Tuning an antibody against an Arthrobacter Hpt domain protein

The target is an Hpt domain-containing protein from Arthrobacter, possibly just one domain of it. The site is a largely helical surface, together with the tail of the chain.

Target sequence: MTRRCPPLMSLGQLHDLEDSLGGETEACKGFVSNFVDMWTGRFQRLSTAIRTEDLDGAMDAALSLCAASHMVGAKRLEQCAEELIGMLRTGCLQQASMALPSMGRCGRETVHRLVEDYVMRA

The binder is an antibody Fv, starting as: VH: EVQLLESGGGLVQPGGSLRLSCAASGITYSKIYVEYWVRQAPGKGLEWIGSIYSFDPEATYYADSAKGRFTISRDNSKNTLYLQMNSLRAEDTAVYYCARLERYENELSGLWGQGTLVTVSS VL: DIQMTQSPSSLSASVGDRVTITCQASESISDNRLAWYQQKPGKAPKLLIYRASTLQSGVPSRFSGSGSGTDFTLTISSLQPEDFATYYCQQYRYFSSSGNTFGGGTKVEIK

In silico complex, binder last:
């Protein structure tokens, strides 16, 4: 299956988030910093739910990650989360488990890019 | 304000090992920063040795001169950065600095310790 | 790896002189992530400028940076006694295999 690969992040969407916060750049960088800080825990929770075959917990974690990724402009990670949600809705836990390593690498690369190009850019 | 203090330098014979520490003290609430080890041989310029991210301790990067011999790590509970140096050579003789790069009030802040001298000599 | 070439390696100047130091990268620098540092004997380096042209708070306005891509310049418009030091450029990336390479330094001495 061929899919278009979205960018890791969208500066345009980050500027939209700033606008929704009343133009408060420092508050927006704080919000994105929290996303970066929470990534490992969010991924571990998702992975554990899939490994223990907790379908409801896995779906909740995947939906939460998808929403958070959308808010911070993490486009590629958002797509990974959407694909995983699709697998969980069809009950394909083995397929979801096989997608986790790729999703983990995407998320790690995403938070590094968010830090370099947004959070720490002054 | 955060202050950085290196320790663990001294005289060591070629082939030996040494562990440097960089203790951070003072008040900081940011969990997002990058730390470096940089060395300076007597009468020479600055040489980046390697980097580590505060939010992803497995994200370490090394200069070619350090790969395979040096290991950077961090103990977040002690707010302390480490440089483990093995298979030391005479050309590793230098003042070793730790440095931290962080963003504060839309400004990039570069913090440096005072350095610790490592002498590799028989 | 990105190599940073600084010129000149040393220069002699008088108080009040305009001083220009150049830094050339072997590859184009992403987002102009180039920093300038000042180092005095026996002291740690001090950050002066980041992202090629942004002056660190507390750094005198006689310091300025310019350039993009591969060619960068540090200018001191009117050299002061406290400016005699060694200056380094640095390209910086946080997670790249390009490293965080420093230039060879430029020593500014009293004429």
């Amino acid at each position: 299956m061929t899919r278009r690969c979205p960018p890791l992040m969208s500066l345009g969407q980050l500027h939209d988030l700033e606008d929704s916060l009343g133009g408060e750049t420092e508050a927006c960088k704080g919000f994105v910093s929290n996303f970066v800080d929470m990534w490992t825990g969010r991924f571990q929770r998702l992975s554990t739910a899939i490994r223990t075959e907790d379908l409801d917990g896995a779906m909740d974690a995947a939906l939460s990650l998808c929403a958070a990724s959308h808010m911070v402009g993490a486009k590629r990670l958002e797509q990974c989360a959407e694909e995983l949600i699709g697998m969980l809705r069809t009950g394909c836990l083995q397929q979801a488990s096989m997608a986790l390593p790729s999703m983990g690498r995407c998320g790690r690369e995403t938070v590094h890019r968010l830090v370099e190009d947004y959070v720490m850019r002054a | 304000e955060v202050q950085l203090l290196e320790s663990g330098g001294g005289l060591v014979q070629p082939g030996g090992s040494l562990r440097l520490s960089c203790a951070a003290s003072g008040i900081t609430y940011s969990k997002i920063y990058v730390e470096y080890w940089v060395r300076q041989a007597p009468g020479k310029g600055l040489e980046w040795i390697g980097s580590i991210y505060s939010f992803d301790p497995e994200a370490t990067y090394y200069a070619d001169s350090a790969k395979g011999r040096f290991t950077i790590s961090r103990d977040n509970s002690k707010n302390t950065l480490y440089l483990q140096m093995n298979s030391l050579r005479a050309e590793d003789t230098a003042v070793y600095y730790c440095a931290r790069l962080e963003r504060y009030e839309n400004e990039l802040s570069g913090l440096w310790g005072q350095g610790t001298l490592v002498t590799v000599s028989s | 790896d990105i190599q940073m070439t600084q010129s000149p390696s040393s220069l002699s100047a008088s108080v009040g002189d305009r001083v220009t130091i150049t830094c050339q990268a072997s590859e184009s620098i992403s987002d102009n992530r180039l920093a300038w540092y000042q180092q005095k004997p026996g002291k740690a380096p001090k950050l002066l400028i980041y992202r090629a042209s942004t002056l660190q708070s507390g750094v005198p306005s006689r310091f300025s940076g310019s350039g993009s891509g591969t060619d960068f310049t540090l200018t001191i418009s009117s050299l002061q006694p406290e400016d005699f030091a060694t200056y380094y450029c640095q390209q910086y990336r946080y997670f790249s295999s390009s490293g965080n390479t420093f230039g060879g330094g430029t020593k500014v001495e009293i004429k």

All structures and outcomes here are computed, with each mutant judged by its predicted interface and none measured. Numbering runs sequentially along each chain, without an antibody scheme. Binder residues carry VH or VL, and the rest belong to the target. Each mutant is built on and compared with the incumbent, the best design so far.

The site includes the hydrophobic V36, V111, V115, V119 and M120, the acidic E26, E116 and D117, and the basic R108 and R121.

VH F55, in CDR-H2, rests against the target's V36, V111, H112 and V115. What does VH F55I do to the strength of the complex?

It is predicted to weaken it greatly. The mutant has no reliable modelled pose, so its contacts cannot be read. A shorter, branched side chain probably cannot cover this patch as the flat ring does. The starting design remains the incumbent.

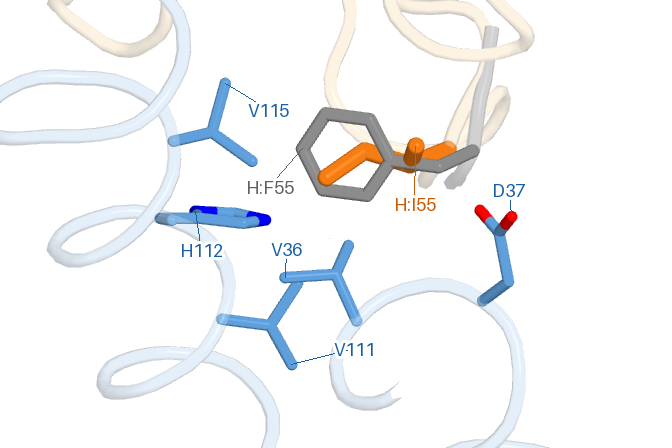
VH F55I near the target's V36, V111, H112 and V115, with the old side chain gray, the new one orange and target residues blue. Only one of the repeated predictions is pictured each time, with dashes for its possible hydrogen bonds; the discussion ignores those that don't recur across predictions.

VL F95, in CDR-L3, lies against H112, R113 and E116. Would you keep the VL F95Y mutant or drop it?

Drop it; predicted binding suffers. The tyrosine retains H112 and makes a backbone hydrogen bond to E116, but no longer packs on R113 or E116, and VH L101 leaves M120. Accommodating the polar hydroxyl may disturb the packing more than new contacts can repay.

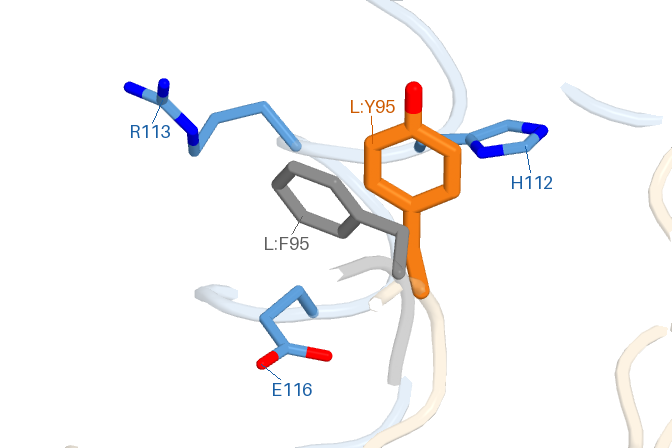
VL F95Y beside the target's H112, R113 and E116.

Also in CDR-L3, VL Y94 contacts E116 and M120, while VL N100 has no lasting contact. What verdict would you give VL Y94L with VL N100F?

Very favourable; predicted binding rises sharply. The leucine keeps both partners, and the phenylalanine stays off the target. VH I32 gains V119, although VH Y53 leaves H112 and VL R93 loses its salt bridge to E116. Leucine may fit better beside M120, or the new ring may support the loop, but neither mutation is tested alone. Both enter the incumbent.

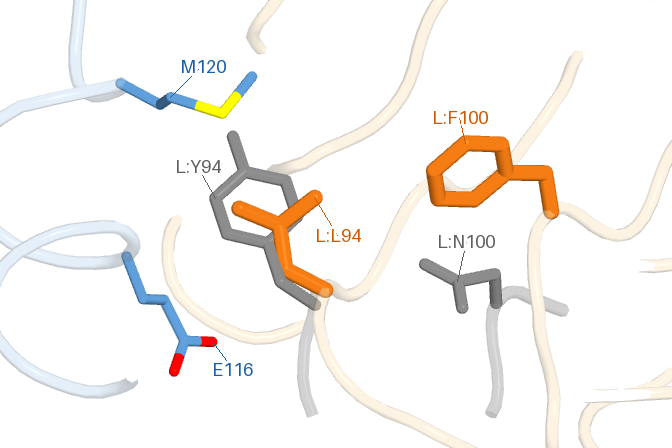
VL Y94L and VL N100F, with the target's E116 and M120.

VH R103, in CDR-H3, forms a salt bridge with E26, lies against K29 and A122, and hydrogen-bonds to the V119 backbone. VL F95 now touches H112, V115 and E116. Can you say what VH R103W with VL F95R does to the interaction?

It loosens it greatly in the prediction, so both mutations are discarded. The tryptophan reaches M120 and A122 but cannot replace the E26 salt bridge. The new arginine pairs with D117, yet gives up H112 and V115 and sits near the like charge of R113. Either exchange could be costly.

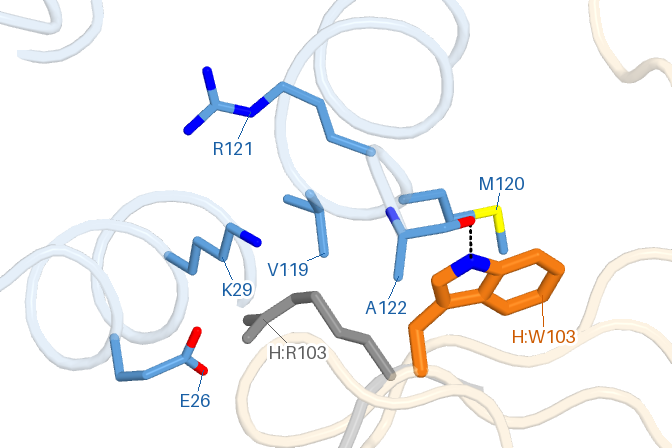
VH R103W among the target's E26, K29 and V119 through A122.

In CDR-H1, VH I32 nestles among S33, V36, V115, V119 and M120, whereas VH Y29 makes no regular contact. Would VH Y29A with VH I32L make the binder better?

Probably not; its predicted binding looks far worse, and the incumbent stands. Neither new residue holds on to the target. Leucine branches farther from the backbone than isoleucine and may fit this hydrophobic patch poorly, though losing the tyrosine could also unsettle the loop.

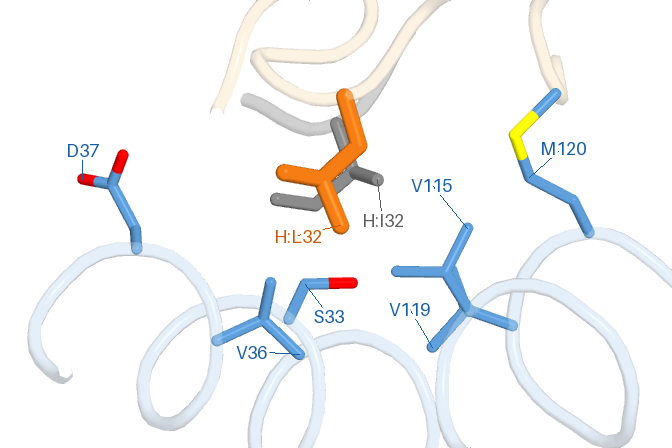
VH I32L with the target's S33, V36, V115, V119 and M120.

VL R51, in CDR-L2, hydrogen-bonds to the A122 backbone and sits near the positive R121. Is VL R51W favourable or unfavourable for binding?

Neither; the prediction looks neutral, and the incumbent keeps its arginine. Tryptophan lies against R121 and A122, removing the like-charge pairing but also the hydrogen bond, and VH I32 loses M120. The gains and losses plausibly cancel.

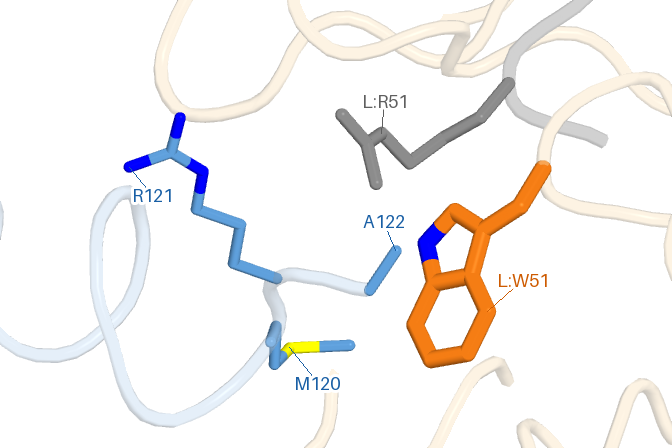
VL R51W beside the target's M120, R121 and A122.

VH K31 hydrogen-bonds to N34 and touches D37, next to VH I32 in its hydrophobic patch. What does VH K31Y with VH I32L do to the strength of the complex?

It is predicted to weaken it greatly, and neither mutation is kept. The tyrosine loses the lysine's contacts, and the leucine reaches only S33 and V36. Both mutants containing VH I32L lose its packing on V115, V119 and M120, which casts suspicion on leucine without isolating it.

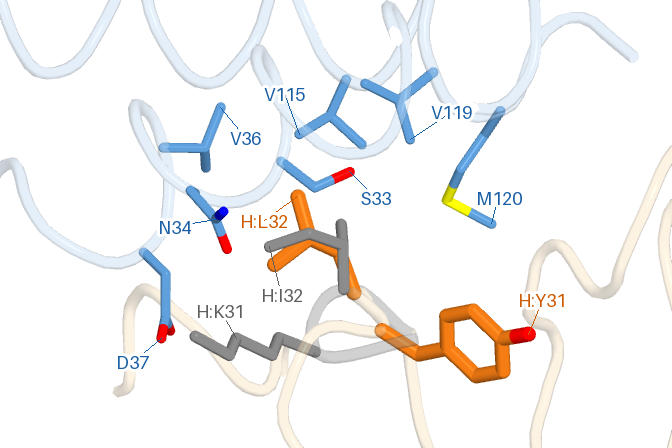
VH K31Y and VH I32L, with target residues including N34, V36, D37 and V115.

VL D31, in CDR-L1, forms a salt bridge with R121, while VH Y29 remains off the interface. Would you keep or drop the mutant combining VH Y29F and VL D31S?

Drop it; predicted binding suffers badly. Neither replacement engages the target. Serine has no charge to offer R121, which is the likeliest explanation, although an indirect effect of the missing tyrosine hydroxyl is possible.

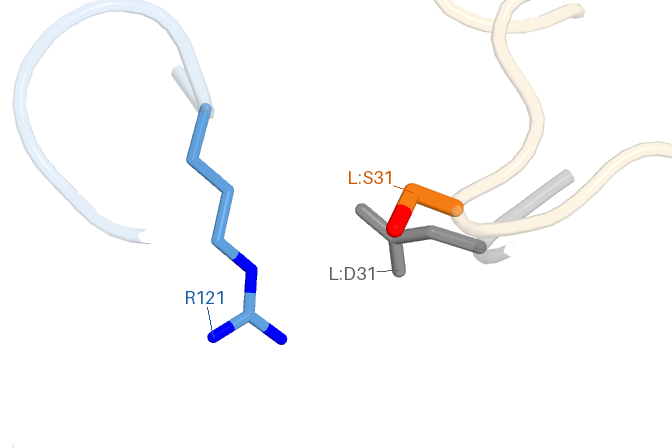
VL D31S and the target's R121.

In CDR-H3, VH E102 only grazes M120, and VH E105 has no consistent partner. What verdict would you give VH E102V with VH E105K?

Favourable; predicted binding goes up, and this mutant becomes the incumbent. The valine still only grazes M120, and the lysine brushes E26. Such faint contacts do not explain the gain, though shedding negative charge near a site rich in acidic residues might help.

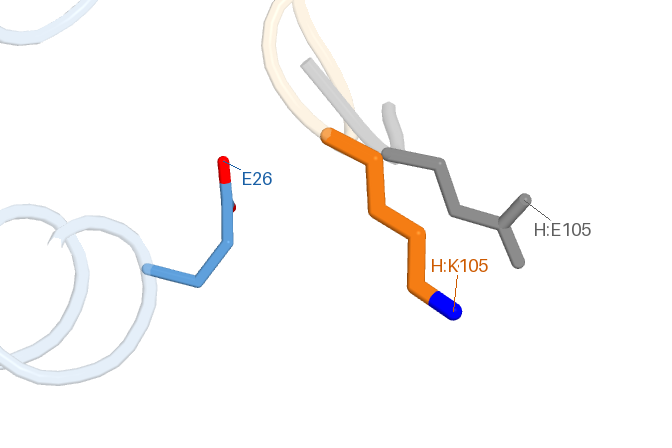
VH E105K near the target's E26.

VH K105 now just reaches E26. Can you say what the reversion VH K105E does to the interaction?

Nothing notable; the predicted interaction holds, and the incumbent keeps its lysine. Glutamate brushes E26 too, so charge here seems to matter little. Because this mutant retains the valine, it points to VH E102V as the source of the preceding gain.

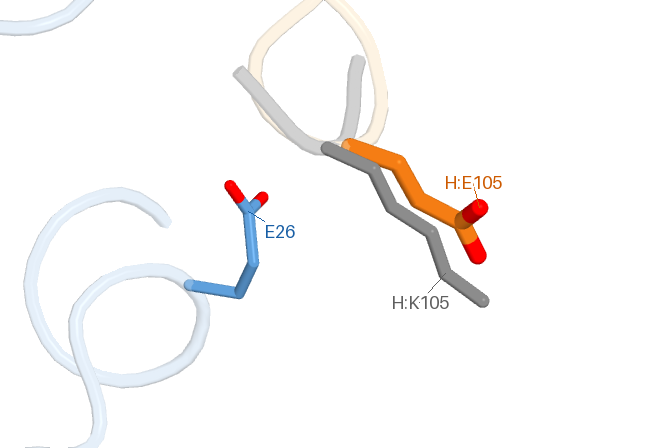
VH K105E near the target's E26.

VL D31 still pairs with R121. Would VL D31M on its own make the binder better?

Probably not; predicted binding looks worse, so the aspartate stays. Methionine only skims E116, D117 and R121, and the salt bridge is gone. Like the serine mutant, this suggests that the position needs a negative charge opposite R121.

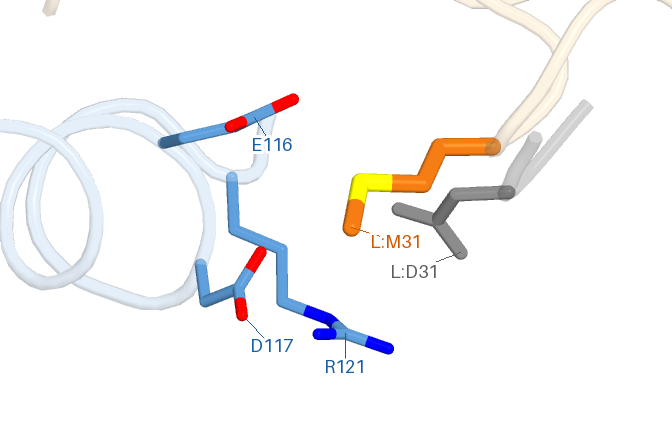
VL D31M with the target's E116, D117 and R121.

VL L94 sits against E116 and M120. Is VL L94I favourable or unfavourable for binding?

Strongly unfavourable in the prediction, so leucine stays. Isoleucine keeps M120 but loses E116, and VH F55 slips off H112. The two isomers are equally large and similarly hydrophobic, so shape probably decides: branching next to the backbone may suit this spot poorly.

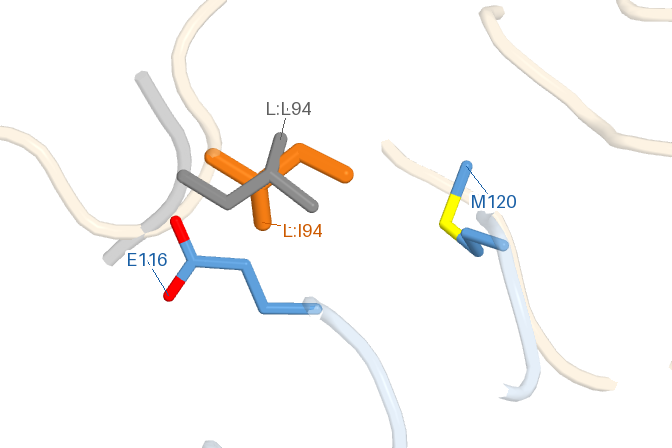
VL L94I beside the target's E116 and M120.

VH I32 spans the patch from S33 and V36 to M120, which VL L94 also touches along with E116. What does VH I32A with VL L94K do to the strength of the complex?

It is predicted to weaken it greatly, leaving the incumbent in place. Alanine loses the patch altogether. Lysine gains a salt bridge to E116 but leaves M120 and approaches the positive R113, while VL F95 loses H112 and V115. The new ion pair apparently cannot offset so much lost packing, though the blame cannot be divided.

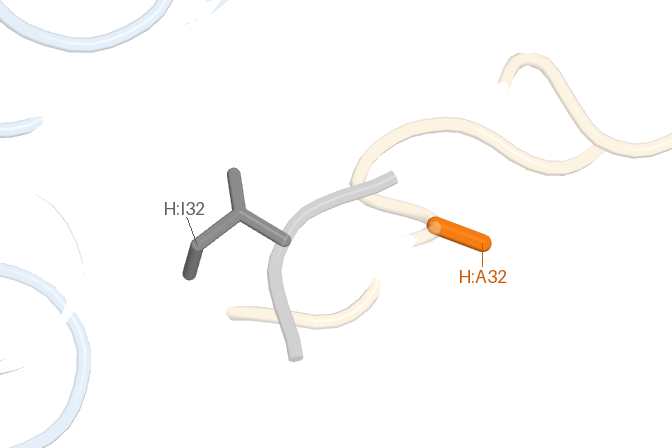
VH I32A, with the old binder laid onto the new pose and no target residue near enough to draw.

VH D56, in CDR-H2, forms a salt bridge with R108 and a hydrogen bond to H112, while VL D31 pairs with R121. Would you keep or drop the mutant combining VH D56H and VL D31Q?

Drop it; predicted binding suffers badly. Histidine merely leans on R108, and glutamine hydrogen-bonds to D117 in place of pairing with R121. Both target arginines lose their acidic partners, a likely cause of the decline, though each mutation's share is unknown.

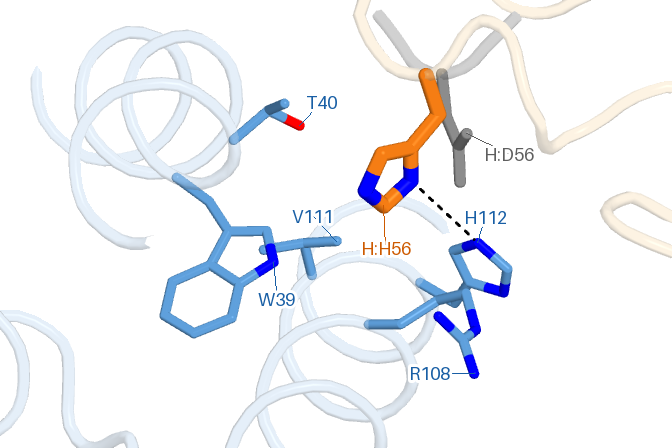
VH D56H with the target's W39, T40, R108, V111 and H112.

VH A59, also in CDR-H2, is in only glancing contact with R108 and H112. What verdict would you give VH A59D?

Favourable; predicted binding goes up, and the mutation enters the incumbent. The new aspartate takes over the R108 salt bridge and the H112 hydrogen bond from VH D56, while VH F55 loses H112. Since the bonds are handed over, the gain may reflect better geometry or more negative charge around R108.

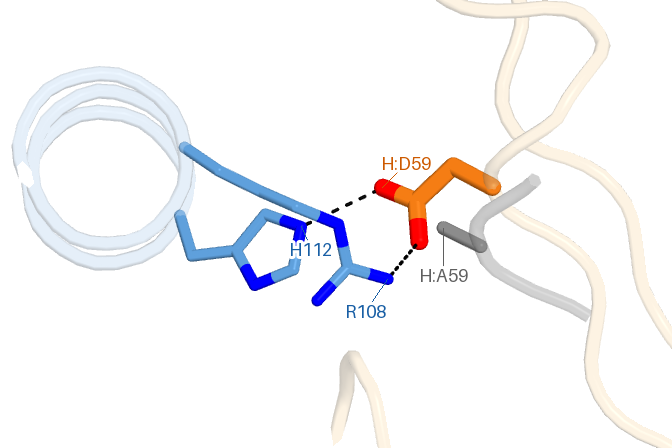
VH A59D with the target's R108 and H112.

The best design overall carries VH A59D, VH E102V, VH E105K, VL Y94L and VL N100F. It has a confidently modelled interface and is predicted to bind far better than the start.

Final design: VH: EVQLLESGGGLVQPGGSLRLSCAASGITYSKIYVEYWVRQAPGKGLEWIGSIYSFDPEDTYYADSAKGRFTISRDNSKNTLYLQMNSLRAEDTAVYYCARLVRYKNELSGLWGQGTLVTVSS VL: DIQMTQSPSSLSASVGDRVTITCQASESISDNRLAWYQQKPGKAPKLLIYRASTLQSGVPSRFSGSGSGTDFTLTISSLQPEDFATYYCQQYRLFSSSGFTFGGGTKVEIK

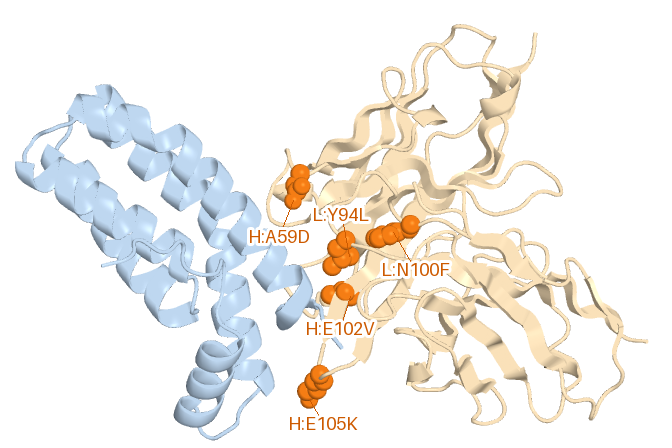
The final complex, with the target pale blue, the binder pale orange and side chains that differ from the start as orange spheres.

For this target, the predictions favor a closely fitted hydrophobic centre. That means isoleucine at VH 32 against V36, V115, V119 and M120, phenylalanine at VH 55 and VL 95 flanking V115, and leucine at VL 94 against E116 and M120, found together with VL F100. Around that centre they favor complementary charges: aspartate at VH 59 for R108 and H112, aspartate at VL 31 for R121 and, less certainly, VH R103 for E26. Valine appears preferable to glutamate at VH 102, while VH 105 and VL 51 tolerate the alternatives tried.

The predictions argue against leaving either target arginine without an acidic partner, or trading central packing for new salt bridges. They also warn against assuming that similar side chains are interchangeable, since even leucine to isoleucine or phenylalanine to tyrosine can lower computed binding here.